Biochemist: What is the target, and where does the binder sit?

Structural biologist: It is a GIY-YIG nuclease family protein from Ruoffia, possibly just one domain. The binder, a nanobody, sits against a helix and the loop that follows. All structures and outcomes here are computed predictions, untested by experiment.

Biochemist: These are the sequences, numbered sequentially rather than by an antibody scheme.

Target: MDKKSRKQLINEYKNRKPEMGIISIKNNSTKERFLDISKSIQADLNSHRFKLKANWHPNHRIQVIWNEHSEADFEFSVIKELEYEDSTVDYTEKLEAILMECLEADHYASRLNKE

Starting nanobody: QVQLQESGGGLVQAGGSLRLSCAASGGTSSISFMAWFRQAPGKAREFAAGIDLSTGITDYEDSVKGRFTISRDNAKNTMYLQMNSLKPEDTAVYYCAARDEDDDDEPDPGPRVKYWGKGTQVTVSS

In silico complex, binder last:
């Protein structure tokens, strides 16, 4: 080892292989579900929550319903995980394919990252 | 009420570093979120980094993750943006922004910032 601690090496490994998949932000009152691909699930969910709470989210529709409803009406979740081995590979196309399947399956779903 | 004052901008070579400061004064006790926005020539003003003052949770635009770090000095009501590994595309006017918790404003297409600073120019040369 290059003189790094075992704890430091474990943390570097964890940071290199984030969970990927399809994230979902759903309002239970309107049934609307906003979906996006994610190459770092928890980081992306935290970022969306931050922007919604700050009233700075770029998706106009989700920001409107966030402002009109209680935060408790929203569920932040992962609806599909992508298993992968090589973190250097670009999984955008695989993630987009999974996203399209999720969108086709749910009448109330729309893309978070398209306005 | 709330006044925001930026400092620390300037001219720097690519690969260099700058630290921006934003001092908040006035009725600052209600401020719940602070952020840096930036506006490159000919472009819209865009979010770069932000911090939730109650939780300490931060957020970054993808193009600055790993290079920029937002922080706060609780004792001075000052927010900082440490900018490392600067690139020419980071050239912009950087604005300090703040929002309190007490407003549910009607949505609009842009960011809904309650208080803006005057901006500070950052220029990164190749």
């Amino acid at each position: 080892m290059d003189k790094k601690s075992r704890k430091q090496l474990i943390n570097e490994y964890k940071n290199r292989k984030p969970e990927m998949g399809i994230i979902s932000i759903k309002n239970n009152s309107t049934k609307e579900r906003f979906l996006d691909i994610s190459k770092s699930i928890q980081a992306d969910l935290n970022s969306h929550r931050f922007k919604l709470k700050a009233n700075w989210h770029p998706n106009h529709r989700i920001q409107v319903i966030w402002n009109e409803h209680s935060e408790a009406d929203f569920e932040f979740s992962v609806i599909k995980e992508l298993e992968y081995e090589d973190s250097t590979v670009d999984y955008t196309e695989k993630l987009e394919a999974i996203l399209m399947e999720c969108l086709e399956a749910d009448h109330y779903a729309s893309r978070l990252n398209k306005e | 009420q709330v006044q925001l004052q930026e400092s620390g901008g300037g001219l720097v070579q690519a690969g260099g570093s700058l630290r921006l400061s934003c001092a908040a004064s006035g009725g600052t006790s209600s401020i719940s979120f602070m952020a840096w926005f930036r506006q490159a020539p000919g472009k819209a003003r865009e979010f770069a980094a932000g911090i939730d003052l109650s939780t300490g949770i931060t957020d970054y635009e993808d193009s600055v993750k790993g290079r920029f770090t937002i922080s706060r000095d609780n004792a001075k009501n000052t927010m900082y943006l440490q900018m490392n590994s600067l690139k020419p595309e980071d050239t912009a006017v950087y604005y300090c922004a703040a929002r309190d918790e007490d407003d549910d404003d009607e949505p609009d297409p842009g960011p809904r910032v309650k208080y803006w600073g005057k901006g500070t120019q950052v220029t990164v040369s190749s």

How do they meet?

Structural biologist: The nanobody's F33, A35, F37, F47 and V113 surround the target's W56, with F33 and F47 also against the target's F50. Its D59 hydrogen-bonds to the target's S47 and forms a salt bridge with K51, while its R99 and R112 hydrogen-bond to the target's A54 and W56, respectively.

Biochemist: Each trial swaps nanobody residues in the incumbent, the best design so far. What do D52H and I57V in CDR2 do?

Structural biologist: Predicted binding is much weaker. Both original residues only graze the target's F50, and the variant has no reliable placement, so contacts don't explain the drop.

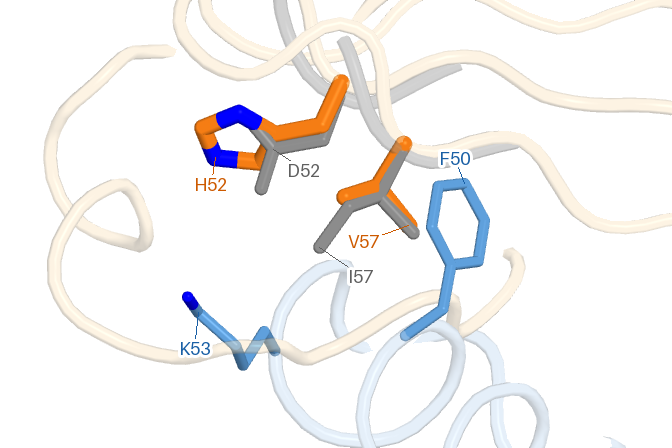
D52H and I57V overlaid on the earlier pose near target F50 and K53, with old side chains gray, new ones orange and target residues blue. The close-ups each come from a single predicted structure, whose polar contacts are dashed; the text goes by what most predictions agree on, which may be fewer bonds.

Biochemist: And F33W in CDR1 with D59E in CDR2?

Structural biologist: Much weaker predicted binding, with no dependable pose. F33 lies against the target's F50, K53, A54 and W56, where tryptophan may be too bulky. Glutamate keeps D59's charge but might overreach the target's S47.

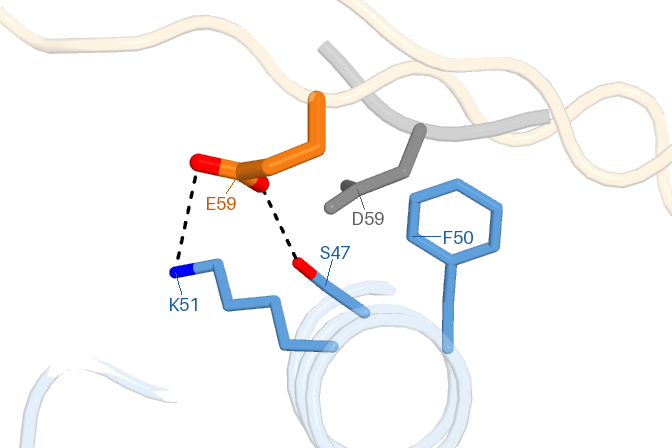
D59E with target S47, F50 and K51.

Biochemist: What about I51P and D52F in CDR2, plus D104R in CDR3?

Structural biologist: Predicted binding weakens sharply, and the placement is uncertain. I51 and D52 merely brush the target's F50, and D104 has no lasting contact. Proline could distort the nanobody's strand, but it isn't tested alone.

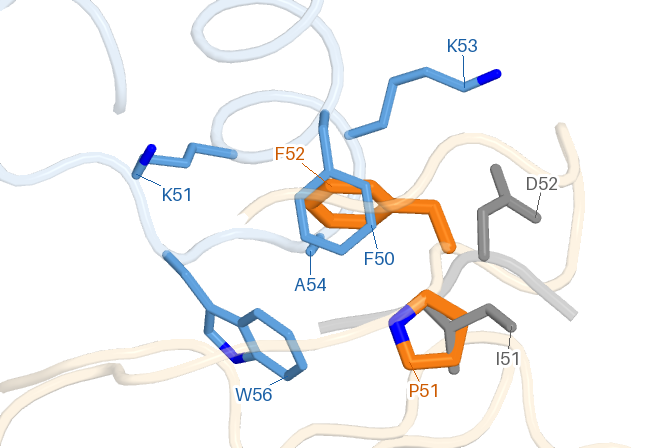
D52F and I51P overlaid on the earlier pose near target F50, K51 and W56.

Biochemist: A35V, I57T and P107L, one in each CDR?

Structural biologist: They give far weaker predicted binding and no trustworthy pose. A35 touches the target's W56, so valine might crowd that ring. I57 only skims the target's F50, as P107 does V64 and N67.

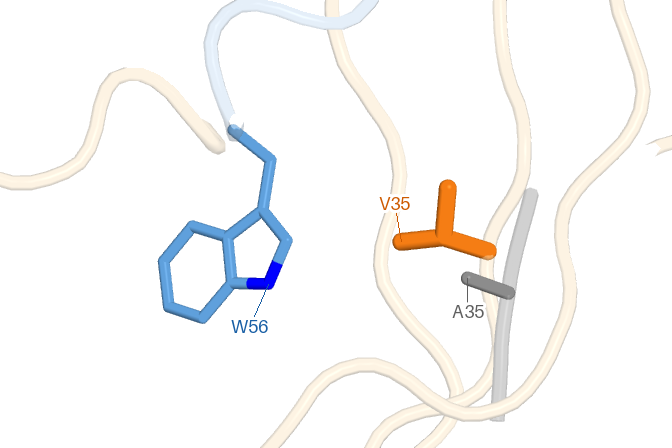
A35V with target W56.

Biochemist: How about G50Y in CDR2 with D108E in CDR3?

Structural biologist: Predicted binding is far weaker. The variant finds no convincing pose. G50 lies just beside the target's F50, perhaps leaving no room for a ring, while D108 makes no consistent contact.

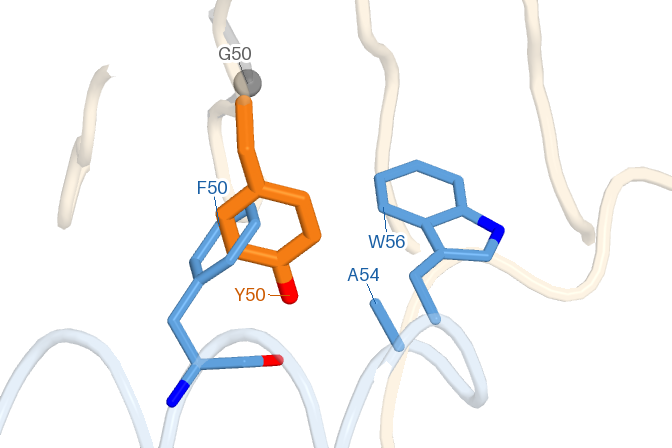
G50Y overlaid on the earlier pose near target F50, A54 and W56.

Biochemist: D59W with D108S?

Structural biologist: Again much weaker predicted binding, without a settled pose. Tryptophan removes the carboxylate that meets the target's S47 and K51, a plausible cause, though the serine could contribute.

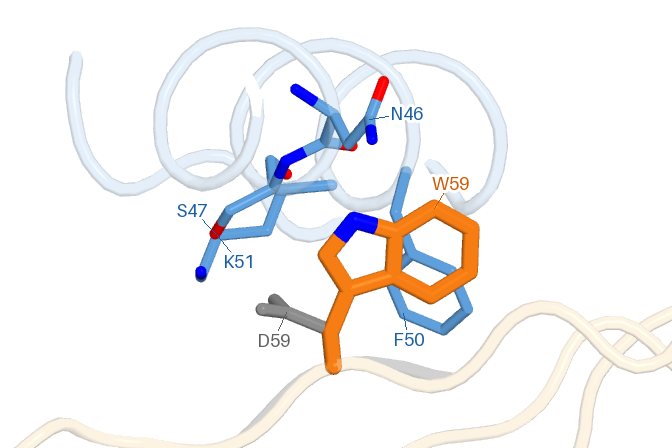
D59W overlaid on the earlier pose near target S47, F50 and K51.

Biochemist: F33V with D59T?

Structural biologist: Predicted binding is weaker, and the pose is doubtful. Valine gives up a ring beside the target's F50 and W56, and threonine drops the charge near K51. Their effects can't be separated here.

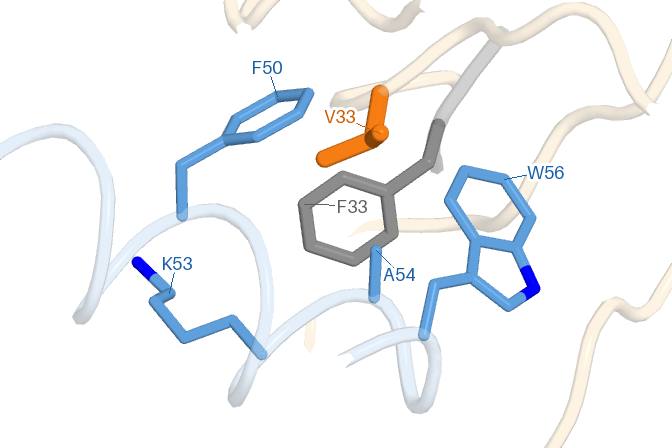
F33V with target F50, K53, A54 and W56.

Biochemist: What does I57Y do alone?

Structural biologist: It makes predicted binding stronger and gives a new incumbent. Where isoleucine hardly reaches the target's F50, tyrosine rests against both F50 and N46. Its broad ring probably covers more of the helix.

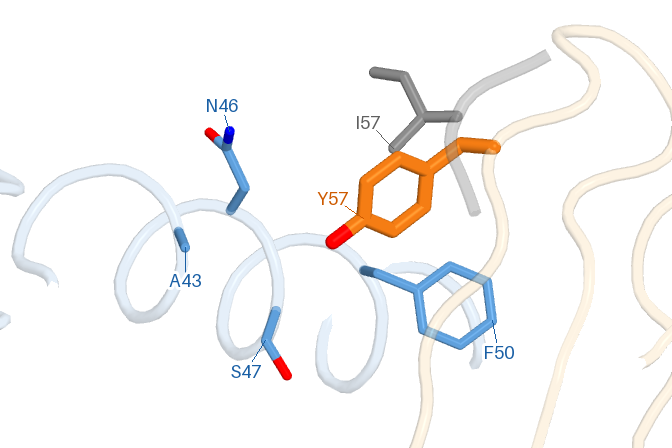
I57Y with target A43, N46, S47 and F50.

Biochemist: On that background, F33A with K114Q in CDR3?

Structural biologist: Predicted binding is stronger, so both are carried forward. A33 still touches the target's F50 and W56 but lets go of K53 and A54. Q114 hydrogen-bonds to the target's W56, where lysine had no regular partner. The nanobody's A97 now meets W56 as its F47 loses that contact, suggesting the ring settles differently. Neither swap can take sole credit.

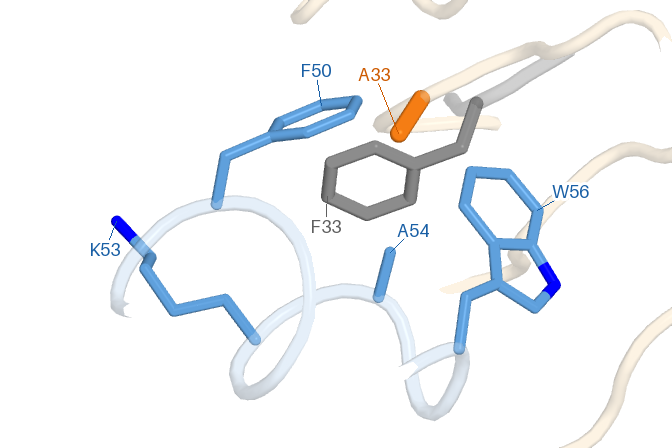
F33A with target F50, K53, A54 and W56.

Biochemist: D59Q with P109K in CDR3?

Structural biologist: Much weaker predicted binding follows, with no secure placement. Glutamine may be too long for D59's hydrogen bond to the target's S47. Lysine could in principle pair with the target's E68, which P109 touches, but no benefit appears.

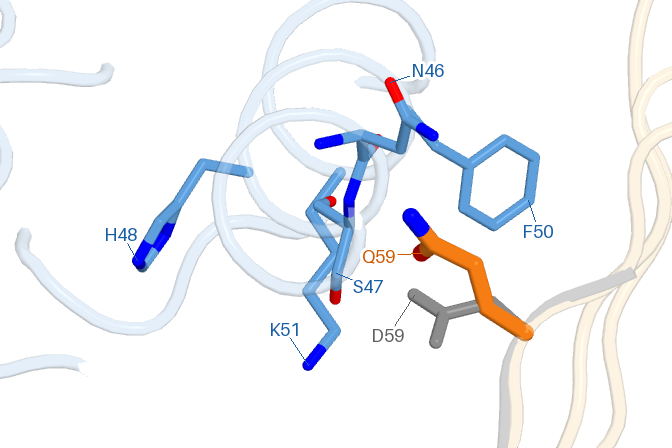
D59Q overlaid on the earlier pose near target S47, F50 and K51.

Biochemist: G50Q, I51W and P109R together?

Structural biologist: Predicted binding becomes far weaker, and no clear pose emerges. The CDR2 swaps add bulk at the edge of the target's F50, while arginine replaces the proline against E68. Crowding or a changed loop shape could be responsible.

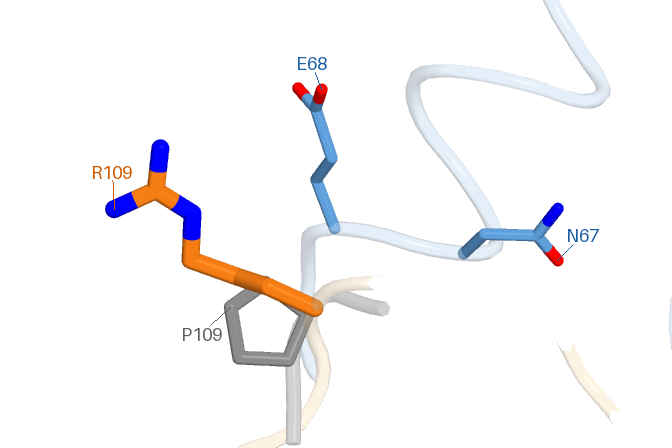
P109R overlaid on the earlier pose near target N67 and E68.

Biochemist: Y57V and D59S, with A98S in CDR3?

Structural biologist: This variant's predicted binding is much weaker. S59 keeps the aspartate's contacts with the target's S47 and F50, and position 98 still just grazes W56. V57 retains the target's N46 but loses F50 and the hydrogen bond that tyrosine makes to S47's backbone in the incumbent. That makes the lost tyrosine a likely contributor.

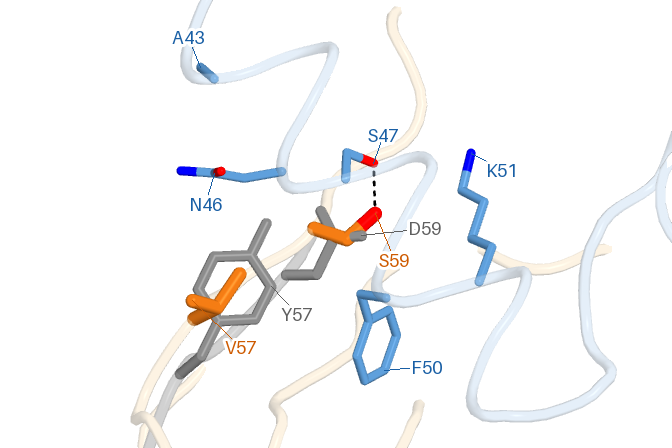
D59S and Y57V with target N46, S47 and F50.

Biochemist: D52V with G110K in CDR3?

Structural biologist: Predicted binding is far weaker, with the placement unresolved. D52 now leans on the target's F50, yet a more hydrophobic residue brings no evident gain. G110 has no stable contact, but its flexibility may matter to the loop.

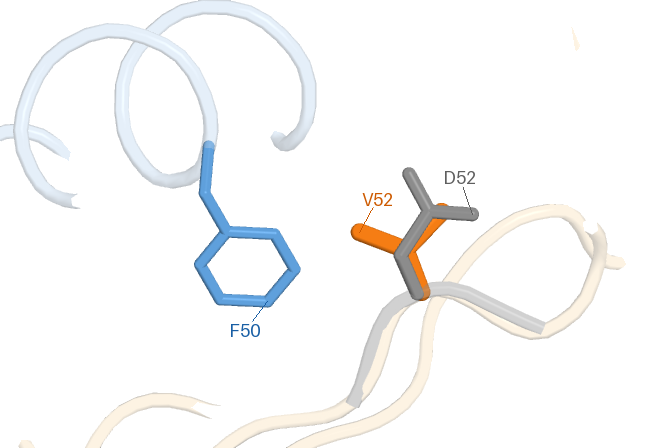
D52V overlaid on the earlier pose near target F50.

Biochemist: And D59T by itself?

Structural biologist: That suffices for much weaker predicted binding. No reliable pose remains. D59 hydrogen-bonds to the target's S47 and lies against F50, and I infer that threonine, branched and neutral, fits there poorly despite its hydroxyl.

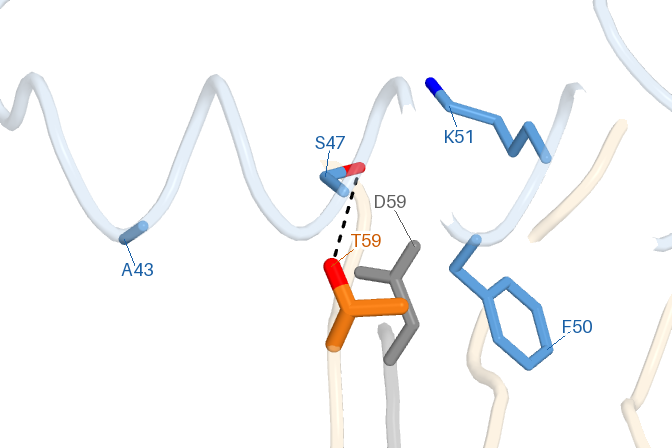
D59T with target S47, F50 and K51.

Biochemist: R99A and D108Y, both in CDR3?

Structural biologist: Stronger predicted binding makes this the incumbent. A99 keeps arginine's contacts with the target's A54 and W56 but releases N55, which gains a backbone hydrogen bond with the nanobody's R112. Q114 now rests on the target's W56 instead of hydrogen-bonding to it. Position 108 has no persistent contact before or after. Trimming the arginine may let the loop settle, but the swaps aren't separated.

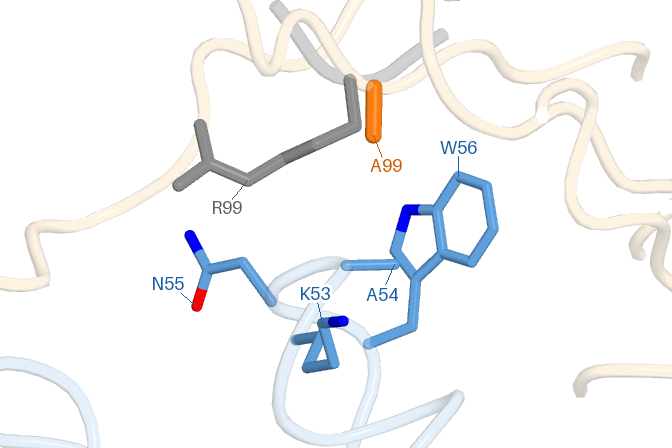
R99A with target A54, N55 and W56.

Biochemist: I51E with D59N?

Structural biologist: Predicted binding is much weaker, and the pose is unreliable. Asparagine keeps aspartate's shape beside the target's S47 but lacks its charge. Glutamate replaces an isoleucine that scarcely meets the target's F50 and may support the nanobody's fold. Either could hurt.

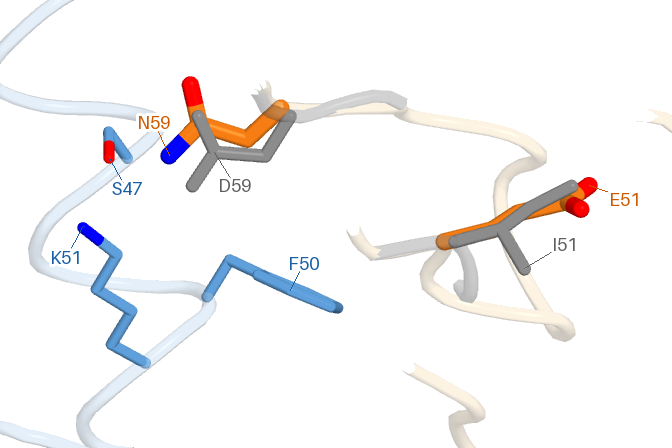
D59N and I51E overlaid on the earlier pose near target S47, F50 and K51.

Biochemist: S32G, D52E and V113K, across the CDRs?

Structural biologist: Predicted binding grows stronger, and all three join the incumbent. E52 touches the target's F50 as aspartate did, and positions 32 and 113 have no regular contact either way. Elsewhere, the nanobody's R112 gains the target's K53, and Q114 leaves W56 to hydrogen-bond with A54's backbone. The nanobody's D102 also nears the target's E71, a potentially repulsive pairing. The benefit may be indirect and can't be assigned to one swap.

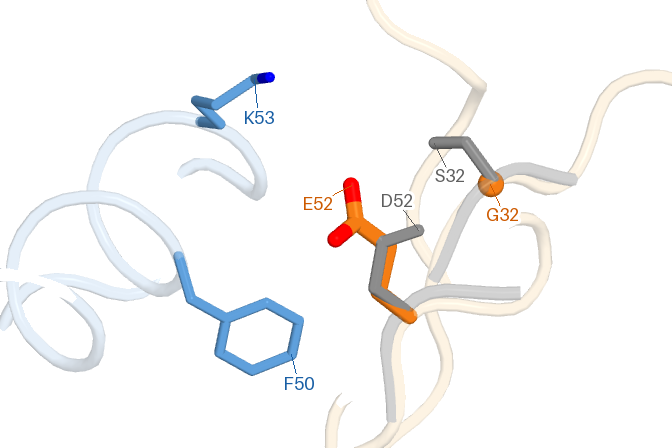
D52E and S32G with target F50 and K53.

Biochemist: What about Y57N?

Structural biologist: Predicted binding is weaker, so tyrosine stays. Asparagine sustains neither the packing on the target's N46 and F50 nor the hydrogen bond to S47's backbone, probably because it is too short.

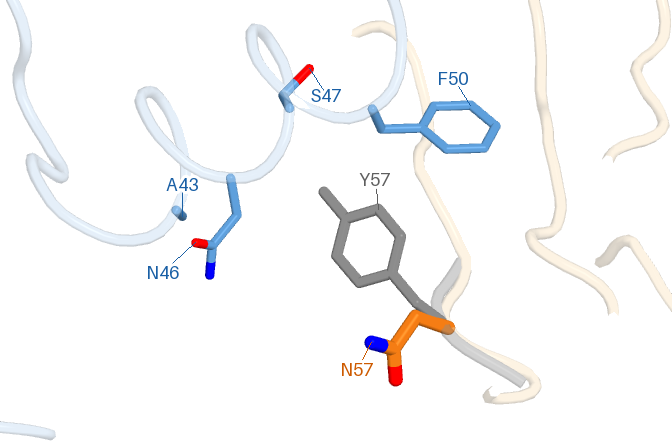
Y57N with target A43, N46, S47 and F50.

Biochemist: Which design comes out best overall?

Structural biologist: The one carrying S32G, F33A, D52E, I57Y, R99A, D108Y, V113K and K114Q. Its predicted binding is much stronger than the start's, and its interface is modelled with confidence.

Final nanobody: QVQLQESGGGLVQAGGSLRLSCAASGGTSSIGAMAWFRQAPGKAREFAAGIELSTGYTDYEDSVKGRFTISRDNAKNTMYLQMNSLKPEDTAVYYCAAADEDDDDEPYPGPRKQYWGKGTQVTVSS

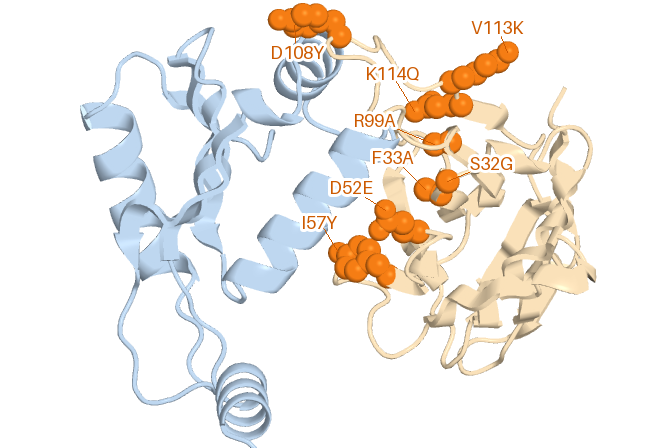
The final complex, target pale blue and binder pale orange, with side chains that differ from the start as orange spheres.

Biochemist: So what does this target want from a binder?

Structural biologist: The predictions favor enclosing its F50 and W56. Along the helix, the best support is for nanobody tyrosine 57, covering the target's N46 and F50, and aspartate 59, hydrogen-bonding to S47. Nanobody F47 and E52 also flank F50, and E61 pairs with the target's K51.

Around the target's W56, the favored design has alanines at nanobody positions 33, 35, 97 and 99, alongside F37. Its R112 and Q114 supply hydrogen bonds along the target's K53 to N55, while Y108 and P111 reach the target's H69 and N67.

The predictions argue against shortening Y57 or replacing D59. They also disfavor changing nanobody G50, I51 or P109, though those swaps only appear in combinations.